Mutating a nanobody against ribosomal protein uL29

The target is bacterial large ribosomal subunit protein uL29.

Target sequence: MAKSQIIIQDYRKLDAEALVKKIAETRHRLQELQAELAIRKLTNHALIRKTKQELARLKTVQQEKVILASIQPHE

Starting nanobody sequence: QLQLVESGGGLVQAGGSMRLSCAASGTISNYDMGWHRQAPGKQRELVAKISDSVAIYDDSVKGRFTISRDNTKNTVYLQMNSLKVEDTAVYYCAAYLFFFGPPDYWGQGTQVTVSS

A model of the two together, with the target as the first chain:
């Protein structure tokens, strides 16, 4: 299975409530990484960038669900 | 650096239950955790994945399998109910730095065999 297909399937398994939770969790992880950087404890500096990327992808999927809900109005 | 050791596999009759455990060599609180399986002649596939807030499951196991974690014991579990012959595989524990990324660490696997 292609890498892109695996990522899409994982995102689609999260419903809107789960996305809210995962976004909040990912924000908390980002805050922890930023705190670790500030005290020079962080050894993998790419983690902040990659966590920001994951958060952006989650917000994109969340917005996609909002848009899809708005174009199926009679339910 | 994180080492993962699975246990709890074995032989079970179809319709039965089994619980797998995965012990980590260090803290798992900074990782998402999951289980994969590989049946003979097939590619390794995701079974279940859990973060601190959410879990996801492959459609083939949804409703039958439950993933859980105990961060204080650095242990992840897979409760497998209503087992089918198709569930026969080597089950691997995995740890992820990112929920939607590939596993960063793998265990050595534990065999689960479901007989009819």
């Amino acid at each position: 299975m292609a890498k892109s297909q695996i990522i899409i399937q994982d995102y689609r398994k999260l419903d809107a409530e789960a996305l809210v939770k995962k976004i909040a969790e990912t924000r908390h992880r980002l805050q922890e990484l930023q705190a670790e950087l500030a005290i020079r404890k962080l050894t993998n500096h790419a983690l902040i960038r990659k966590t920001k990327q994951e958060l952006a992808r989650l917000k994109t999927v969340q917005q996609e669900k909002v848009i899809l809900a708005s174009i199926q109005p009679h339910e | 650096q994180l080492q993962l050791v699975e246990s709890g596999g074995g032989l079970v009759q179809a319709g039965g239950s089994m619980r797998l455990s995965c012990a980590a060599s260090g803290t798992i609180s900074n990782y998402d955790m999951g289980w994969h399986r590989q049946a003979p002649g097939k590619q390794r596939e995701l079974v279940a994945k859990i973060s601190d807030s959410v879990a996801i499951y492959d459609d083939s196991v949804k409703g039958r399998f439950t993933i859980s974690r105990d961060n204080t014991k650095n242990t992840v579990y897979l409760q497998m109910n209503s087992l089918k012959v198709e569930d026969t595989a080597v089950y691997y524990c995995a740890a992820y730095l990112f929920f939607f990324g590939p596993p960063d660490y793998w265990g050595q696997g534990t065999q689960v065999t479901v007989s009819s």

All structures and binding outcomes here are computed predictions, not measurements.

Q: The binder's S51, in CDR2, touches target K22 and hydrogen-bonds to target E25. Assume S51T is introduced. Is binding predicted to drop?

A: No, it is predicted to stay level, so the starting sequence remains the working design. Threonine makes the same contacts, probably because it keeps the hydroxyl that pairs with the glutamate.

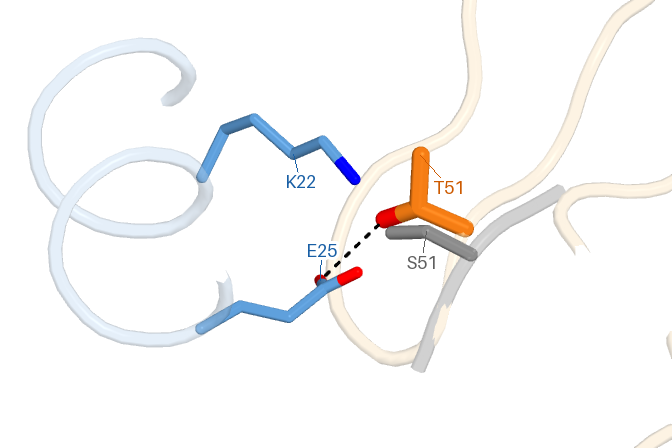
S51T beside target K22 and E25, with the old side chain gray, the new one orange and the target's residues blue. Throughout, dashed lines are the polar contacts of just the one model drawn; some don't hold up in repeat predictions, and the text doesn't count them.

Q: The binder's F98, in CDR3, rests against target L47, K50, T51 and E54. Is F98D positive, negative or null for predicted affinity?

A: Negative, most likely, so F98 stays. The aspartate forms a salt bridge with target R57 but also sits next to target E54, where repulsion between the acids may outweigh that gain.

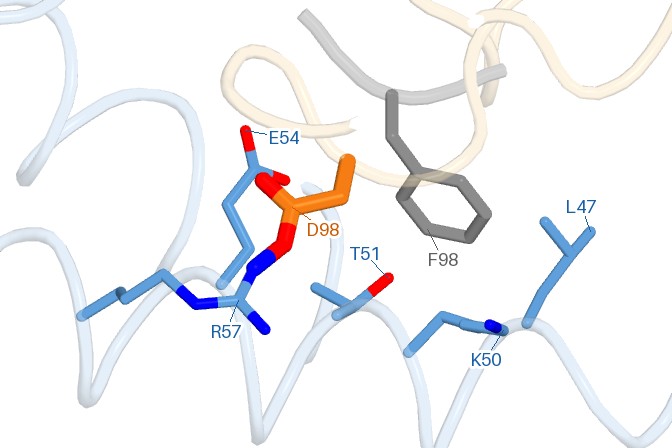
F98D with target L47, K50, T51, E54 and R57.

Q: The binder's G101, in CDR3, has no lasting contact with the target. Is the G101Y mutant predicted to bind more tightly or more loosely than the working design?

A: More tightly, and G101Y is carried forward. The tyrosine lies along target S4, Q5 and I6 and hydrogen-bonds to target R57, while the backbones of binder F100 and target I7 gain a hydrogen bond. Replacing a flexible glycine may steady the loop as well as add contact surface.

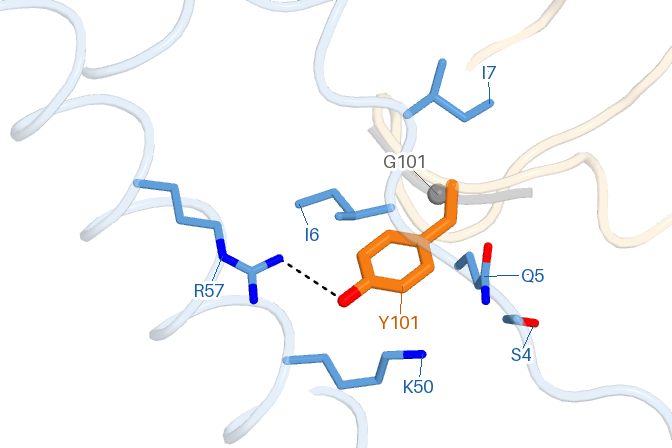
G101Y with target S4, Q5, I6, I7 and R57.

Q: The binder's P102, in CDR3, now leans on target I7. Does the P102E mutant hold the target more tightly?

A: Seemingly not; its predicted grip stays similar, and P102 remains. The glutamate only grazes target K3, suggesting that the proline's contact contributes little.

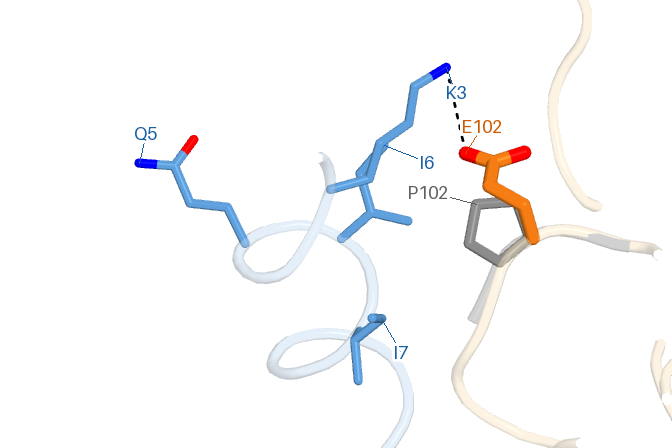
P102E with target K3, Q5, I6 and I7.

Q: The binder's S51 still hydrogen-bonds to target E25. Suppose S51D is made. Is binding predicted to drop?

A: Yes, sharply, and S51 stays. The mutant cannot be placed reliably on the target, so its contacts are unknown. A likely cause is that a hydrogen-bond donor has become a negative charge facing another acid.

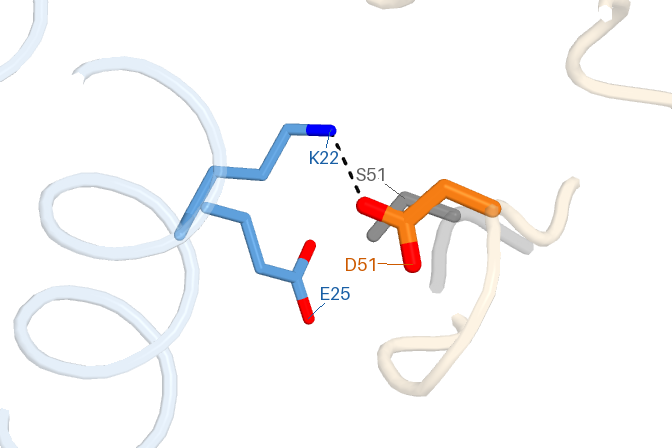
S51D with target K22 and E25.

Q: In the working design, binder F98 touches target L47 and K50. Does F98T rate as positive, negative or null for predicted affinity?

A: Most likely positive, and F98T joins G101Y. Threonine sits against target K50 and E54, and the backbones of binder F99 and F100 gain hydrogen bonds to that glutamate. Its compact, branched shape may let the loop settle closer to the helix.

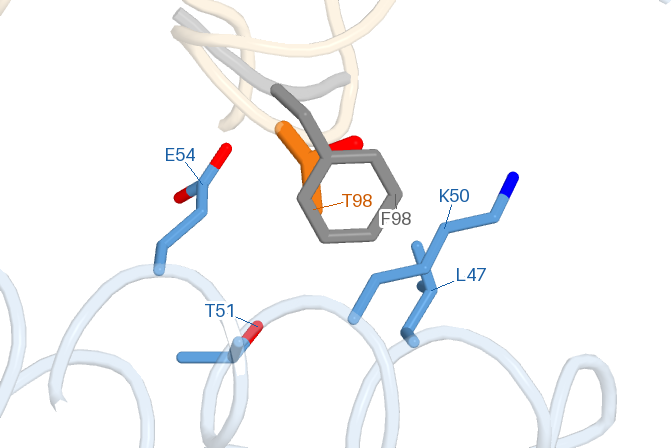
F98T with target L47, K50, T51 and E54.

Q: The binder's F100, in CDR3, nestles among target D10, Y11, L14, K22, E54 and L58, with its backbone hydrogen-bonded to E54. Does F100W tighten or loosen predicted binding?

A: It loosens it greatly, so F100 stays. Tryptophan meets target I7, Y11, Q53, E54 and R57, losing the leucines and the backbone bond. The larger ring probably does not fit where phenylalanine sits.

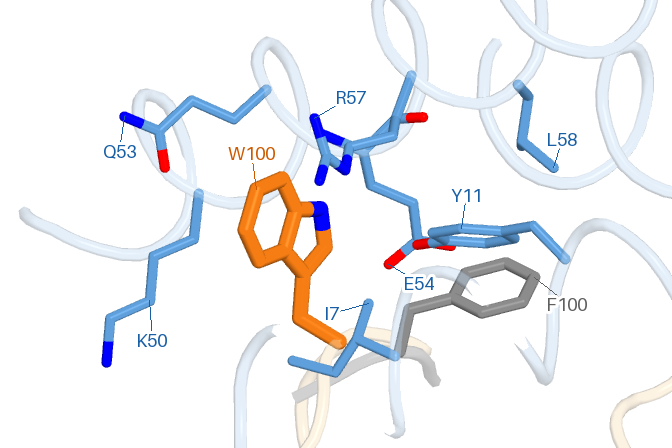
F100W with target I7, Y11, Q53, E54, R57 and L58.

Q: The binder's D52, in CDR2, lies against target E25 and hydrogen-bonds to it through the backbone. Does the D52G mutant hold on more tightly?

A: Apparently not; the modelled grip loosens, and the mutation is dropped. The backbone bond survives, but neither this residue nor binder S53 rests against target E25 any longer. A side chain here may help hold the turn in shape.

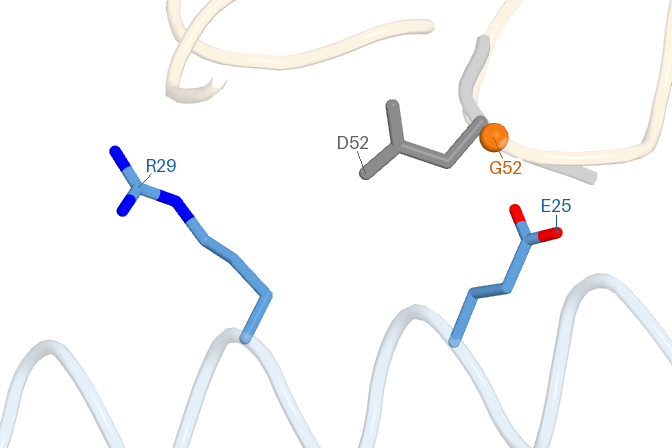
D52G with target E25 and R29.

Q: Assume F100V replaces the binder ring that touches target Y11, L14, L58 and their neighbours. Is binding predicted to fall?

A: Yes, steeply, and F100 is kept. Valine contacts only target I7 and Y11, and the backbone bond to target E54 disappears. It is hydrophobic but probably too short to fill the site.

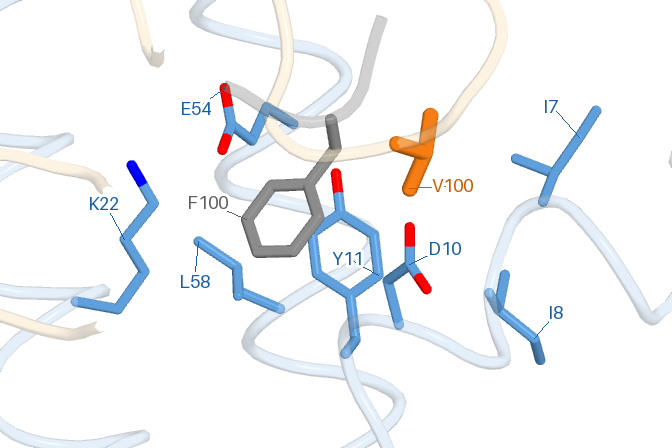
F100V with target I7, D10, Y11, K22, E54 and L58.

Q: The binder's T98 sits against target K50 and E54. Is T98K positive, negative or null for computed affinity?

A: Strongly negative, most likely, so T98 stays. Lysine keeps those contacts and hydrogen-bonds to target Q53, but binder K49, S53 and V54 lose their close fit with target D10, E25 and K22, respectively. The long side chain may shift the binder at CDR2's expense.

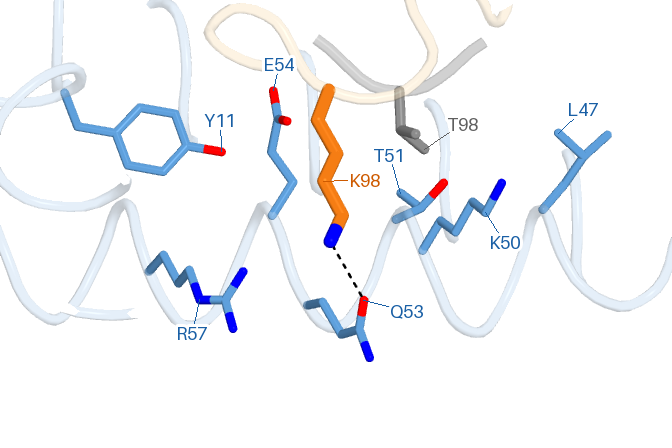
T98K with target K50, Q53 and E54.

Q: T98Q puts a neutral amide in place of the binder threonine touching target K50 and E54. Is the mutant expected to bind more tightly or more loosely?

A: Far more loosely, and it is set aside. Glutamine touches target K50 and hydrogen-bonds to target Q53, while binder S53 loses packing against target K21 and E25. Since glutamine is uncharged, shape seems a likelier problem here than charge alone.

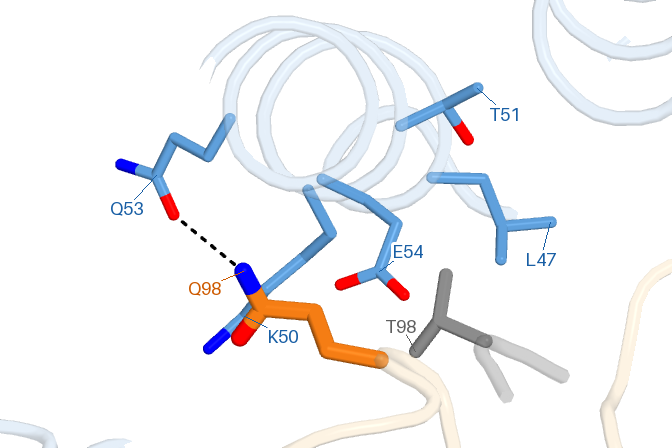
T98Q with target L47, K50, T51, Q53 and E54.

Q: The binder's Y101 now lies against target K50 and E54 and hydrogen-bonds to target Q53. Does Y101N strengthen the hold?

A: Seemingly not; the predicted hold is similar, and Y101 remains. Asparagine only brushes target S4, I6, I7, K50 and E54, so the aromatic ring appears dispensable.

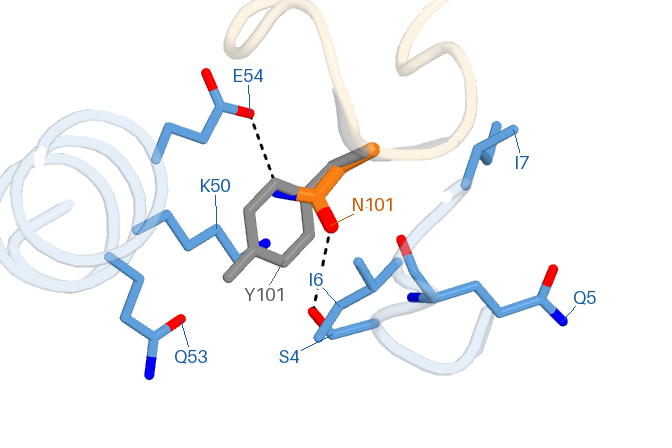
Y101N with target S4, I6, I7, K50, Q53 and E54.

Q: Suppose Y101G removes the binder side chain that meets target K50, Q53 and E54. Is binding predicted to drop?

A: Yes, it is, so Y101 stays. Glycine hardly reaches target E54, and binder K49 loses its salt bridge to target D10. Alongside the asparagine result, this suggests that glycine's flexibility matters more than any particular tyrosine contact.

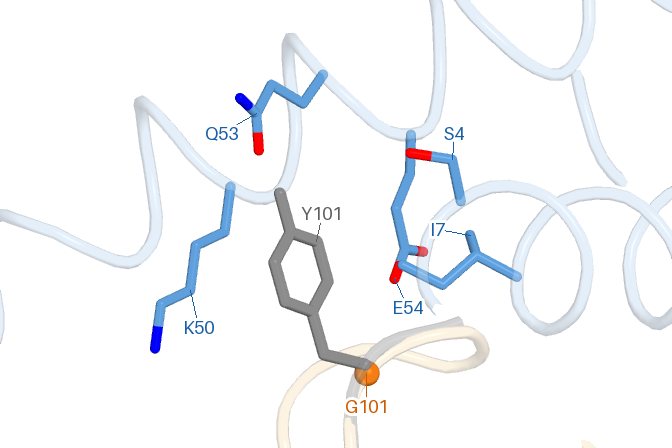
Y101G with target S4, I7, K50, Q53 and E54.

Q: The binder's F100 spans target D10, Y11, L14, K22, E54 and L58. Does F100L rate as positive, negative or null for predicted affinity?

A: Most likely very negative, and F100 remains. Leucine keeps the backbone bond to target E54 but touches only that residue and target R57. Hydrophobicity alone seems insufficient, as the site appears to suit a flat ring of phenylalanine's size.

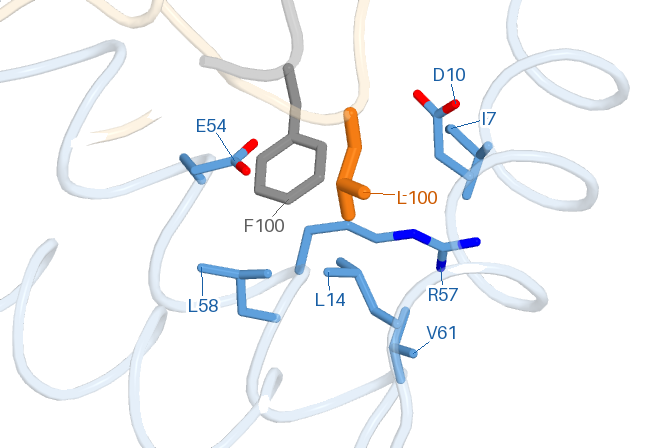
F100L with target D10, L14, E54, R57 and L58.

Q: The binder's L97, in CDR3, touches target L47. Is the L97D mutant predicted to bind more tightly or more loosely?

A: Neither; it does about as well, and L97 stays. Aspartate still touches target L47. The position may be exposed enough for water to accommodate the charge.

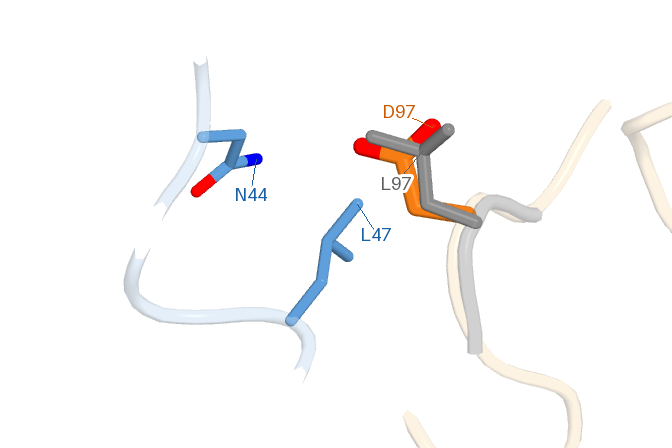
L97D with target N44 and L47.

Q: T98N swaps the binder threonine beside target K50 and E54 for a residue of similar size. Does this mutant grip more tightly?

A: Seemingly not; the predicted grip loosens greatly, and T98 is retained. Asparagine touches target E54 but leaves K50. Binder D59 gains a salt bridge to target K13, yet CDR2 loses packing against target D10, K22 and E25. Threonine's branching near the backbone may matter more than its small size.

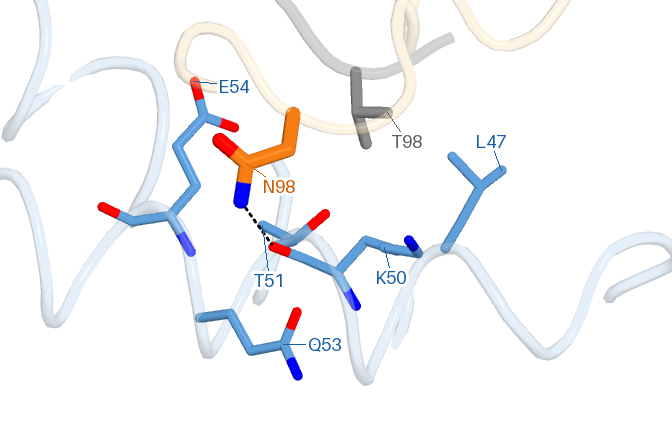
T98N with target L47, K50, T51, Q53 and E54.

Q: The binder's S53, in CDR2, touches target K21 and E25, hydrogen-bonding to the latter through both side chain and backbone. If S53G is introduced, is binding predicted to drop?

A: No, it is predicted to hold steady, and S53 remains. Glycine keeps the backbone bond to target E25, which suggests the serine hydroxyl is optional.

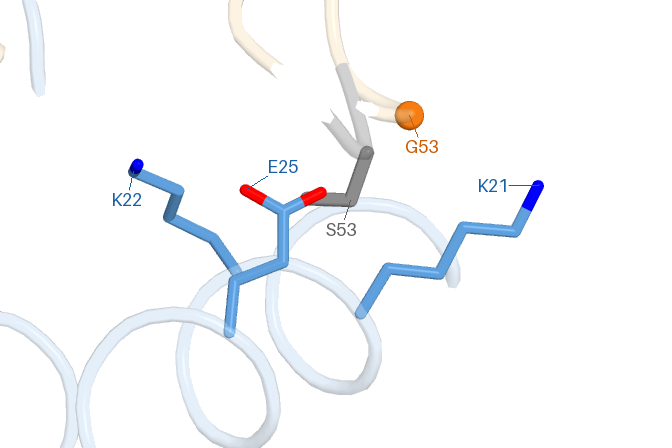
S53G with target K21, K22 and E25.

Q: The binder's D52 rests against target E25 and offers it a backbone hydrogen bond. Is D52K positive, negative or null for modelled affinity?

A: Positive, most likely, and D52K enters the working design. Lysine still lies against target E25, though without the backbone bond. A positive charge plausibly suits this acidic neighbour better, but no salt bridge appears, so the contacts alone do not explain the gain.

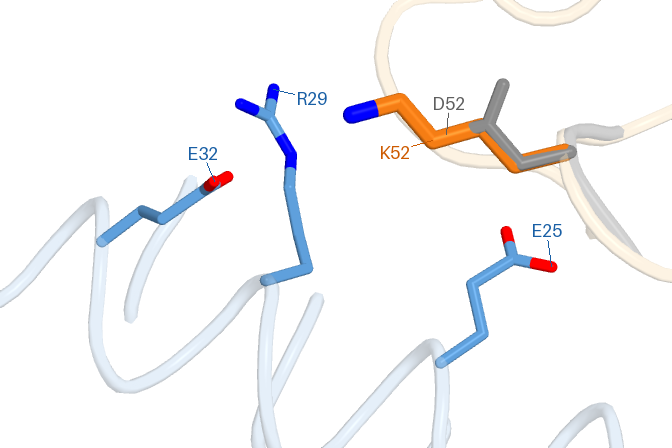
D52K with target E25, R29 and E32.

Q: The binder's K49, in CDR2, sits against target D10 and forms a salt bridge with it. Is the K49R mutant expected to bind more tightly or more loosely?

A: Much more loosely, so K49 stays. Arginine merely skims target D10 and Y11, and binder F100 loses contact with target K22 and L58, along with its backbone bond to target E54. The charge is unchanged, so the bulkier end of arginine probably fits poorly.

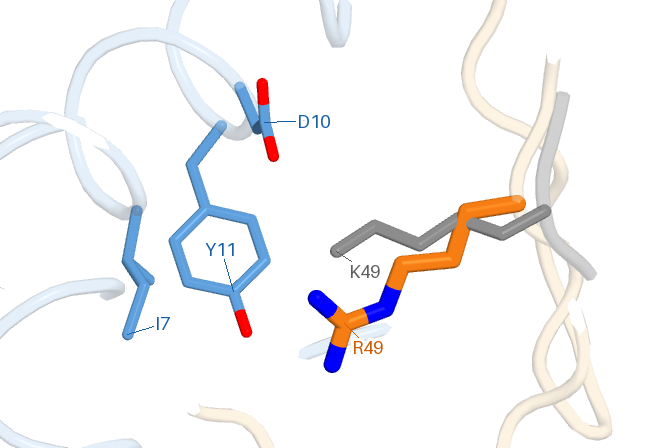
K49R with target I7, D10 and Y11.

The best design overall is D52K+F98T+G101Y. It is predicted to bind far better than the starting nanobody, and its interface is modelled with confidence.

Final sequence: QLQLVESGGGLVQAGGSMRLSCAASGTISNYDMGWHRQAPGKQRELVAKISKSVAIYDDSVKGRFTISRDNTKNTVYLQMNSLKVEDTAVYYCAAYLTFFYPPDYWGQGTQVTVSS

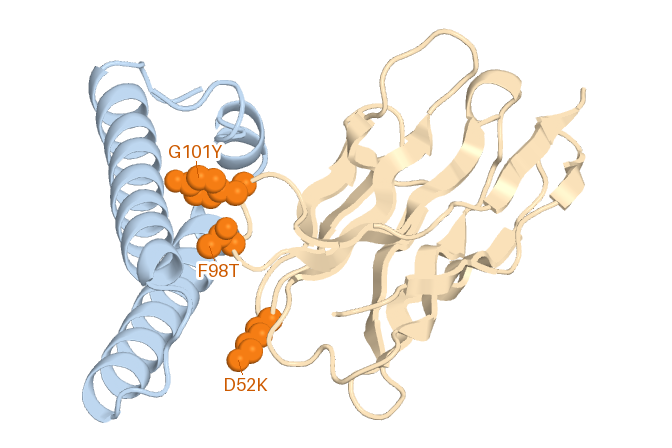
The final complex, with the target pale blue, the binder pale orange and the side chains of D52K+F98T+G101Y as orange spheres.

In CDR3, the predictions favor phenylalanine at binder position 100, seated among target D10, Y11, K22, E54 and L58, with the loop's backbone hydrogen-bonded to target I7 and E54. They prefer threonine at binder position 98, beside target K50, and a side chain at binder position 101, where tyrosine and asparagine do about equally well.

In CDR2, they favor lysine at binder position 49 to pair with target D10. Facing target E25, they favor a small hydroxyl side chain at binder position 51 and lysine at 52. Binder V54 and I56 cover the area around target L14, though no mutant tests them. Binder positions 53, 97 and 102 each tolerate the one replacement tried.

The predictions argue against aspartate at binder positions 51 and 98, next to the target's glutamates, and against glycine at 52 or 101. They also penalize lysine or an amide at 98, and even seemingly mild swaps at the closely fitted positions: arginine at 49, and tryptophan, leucine or valine at 100.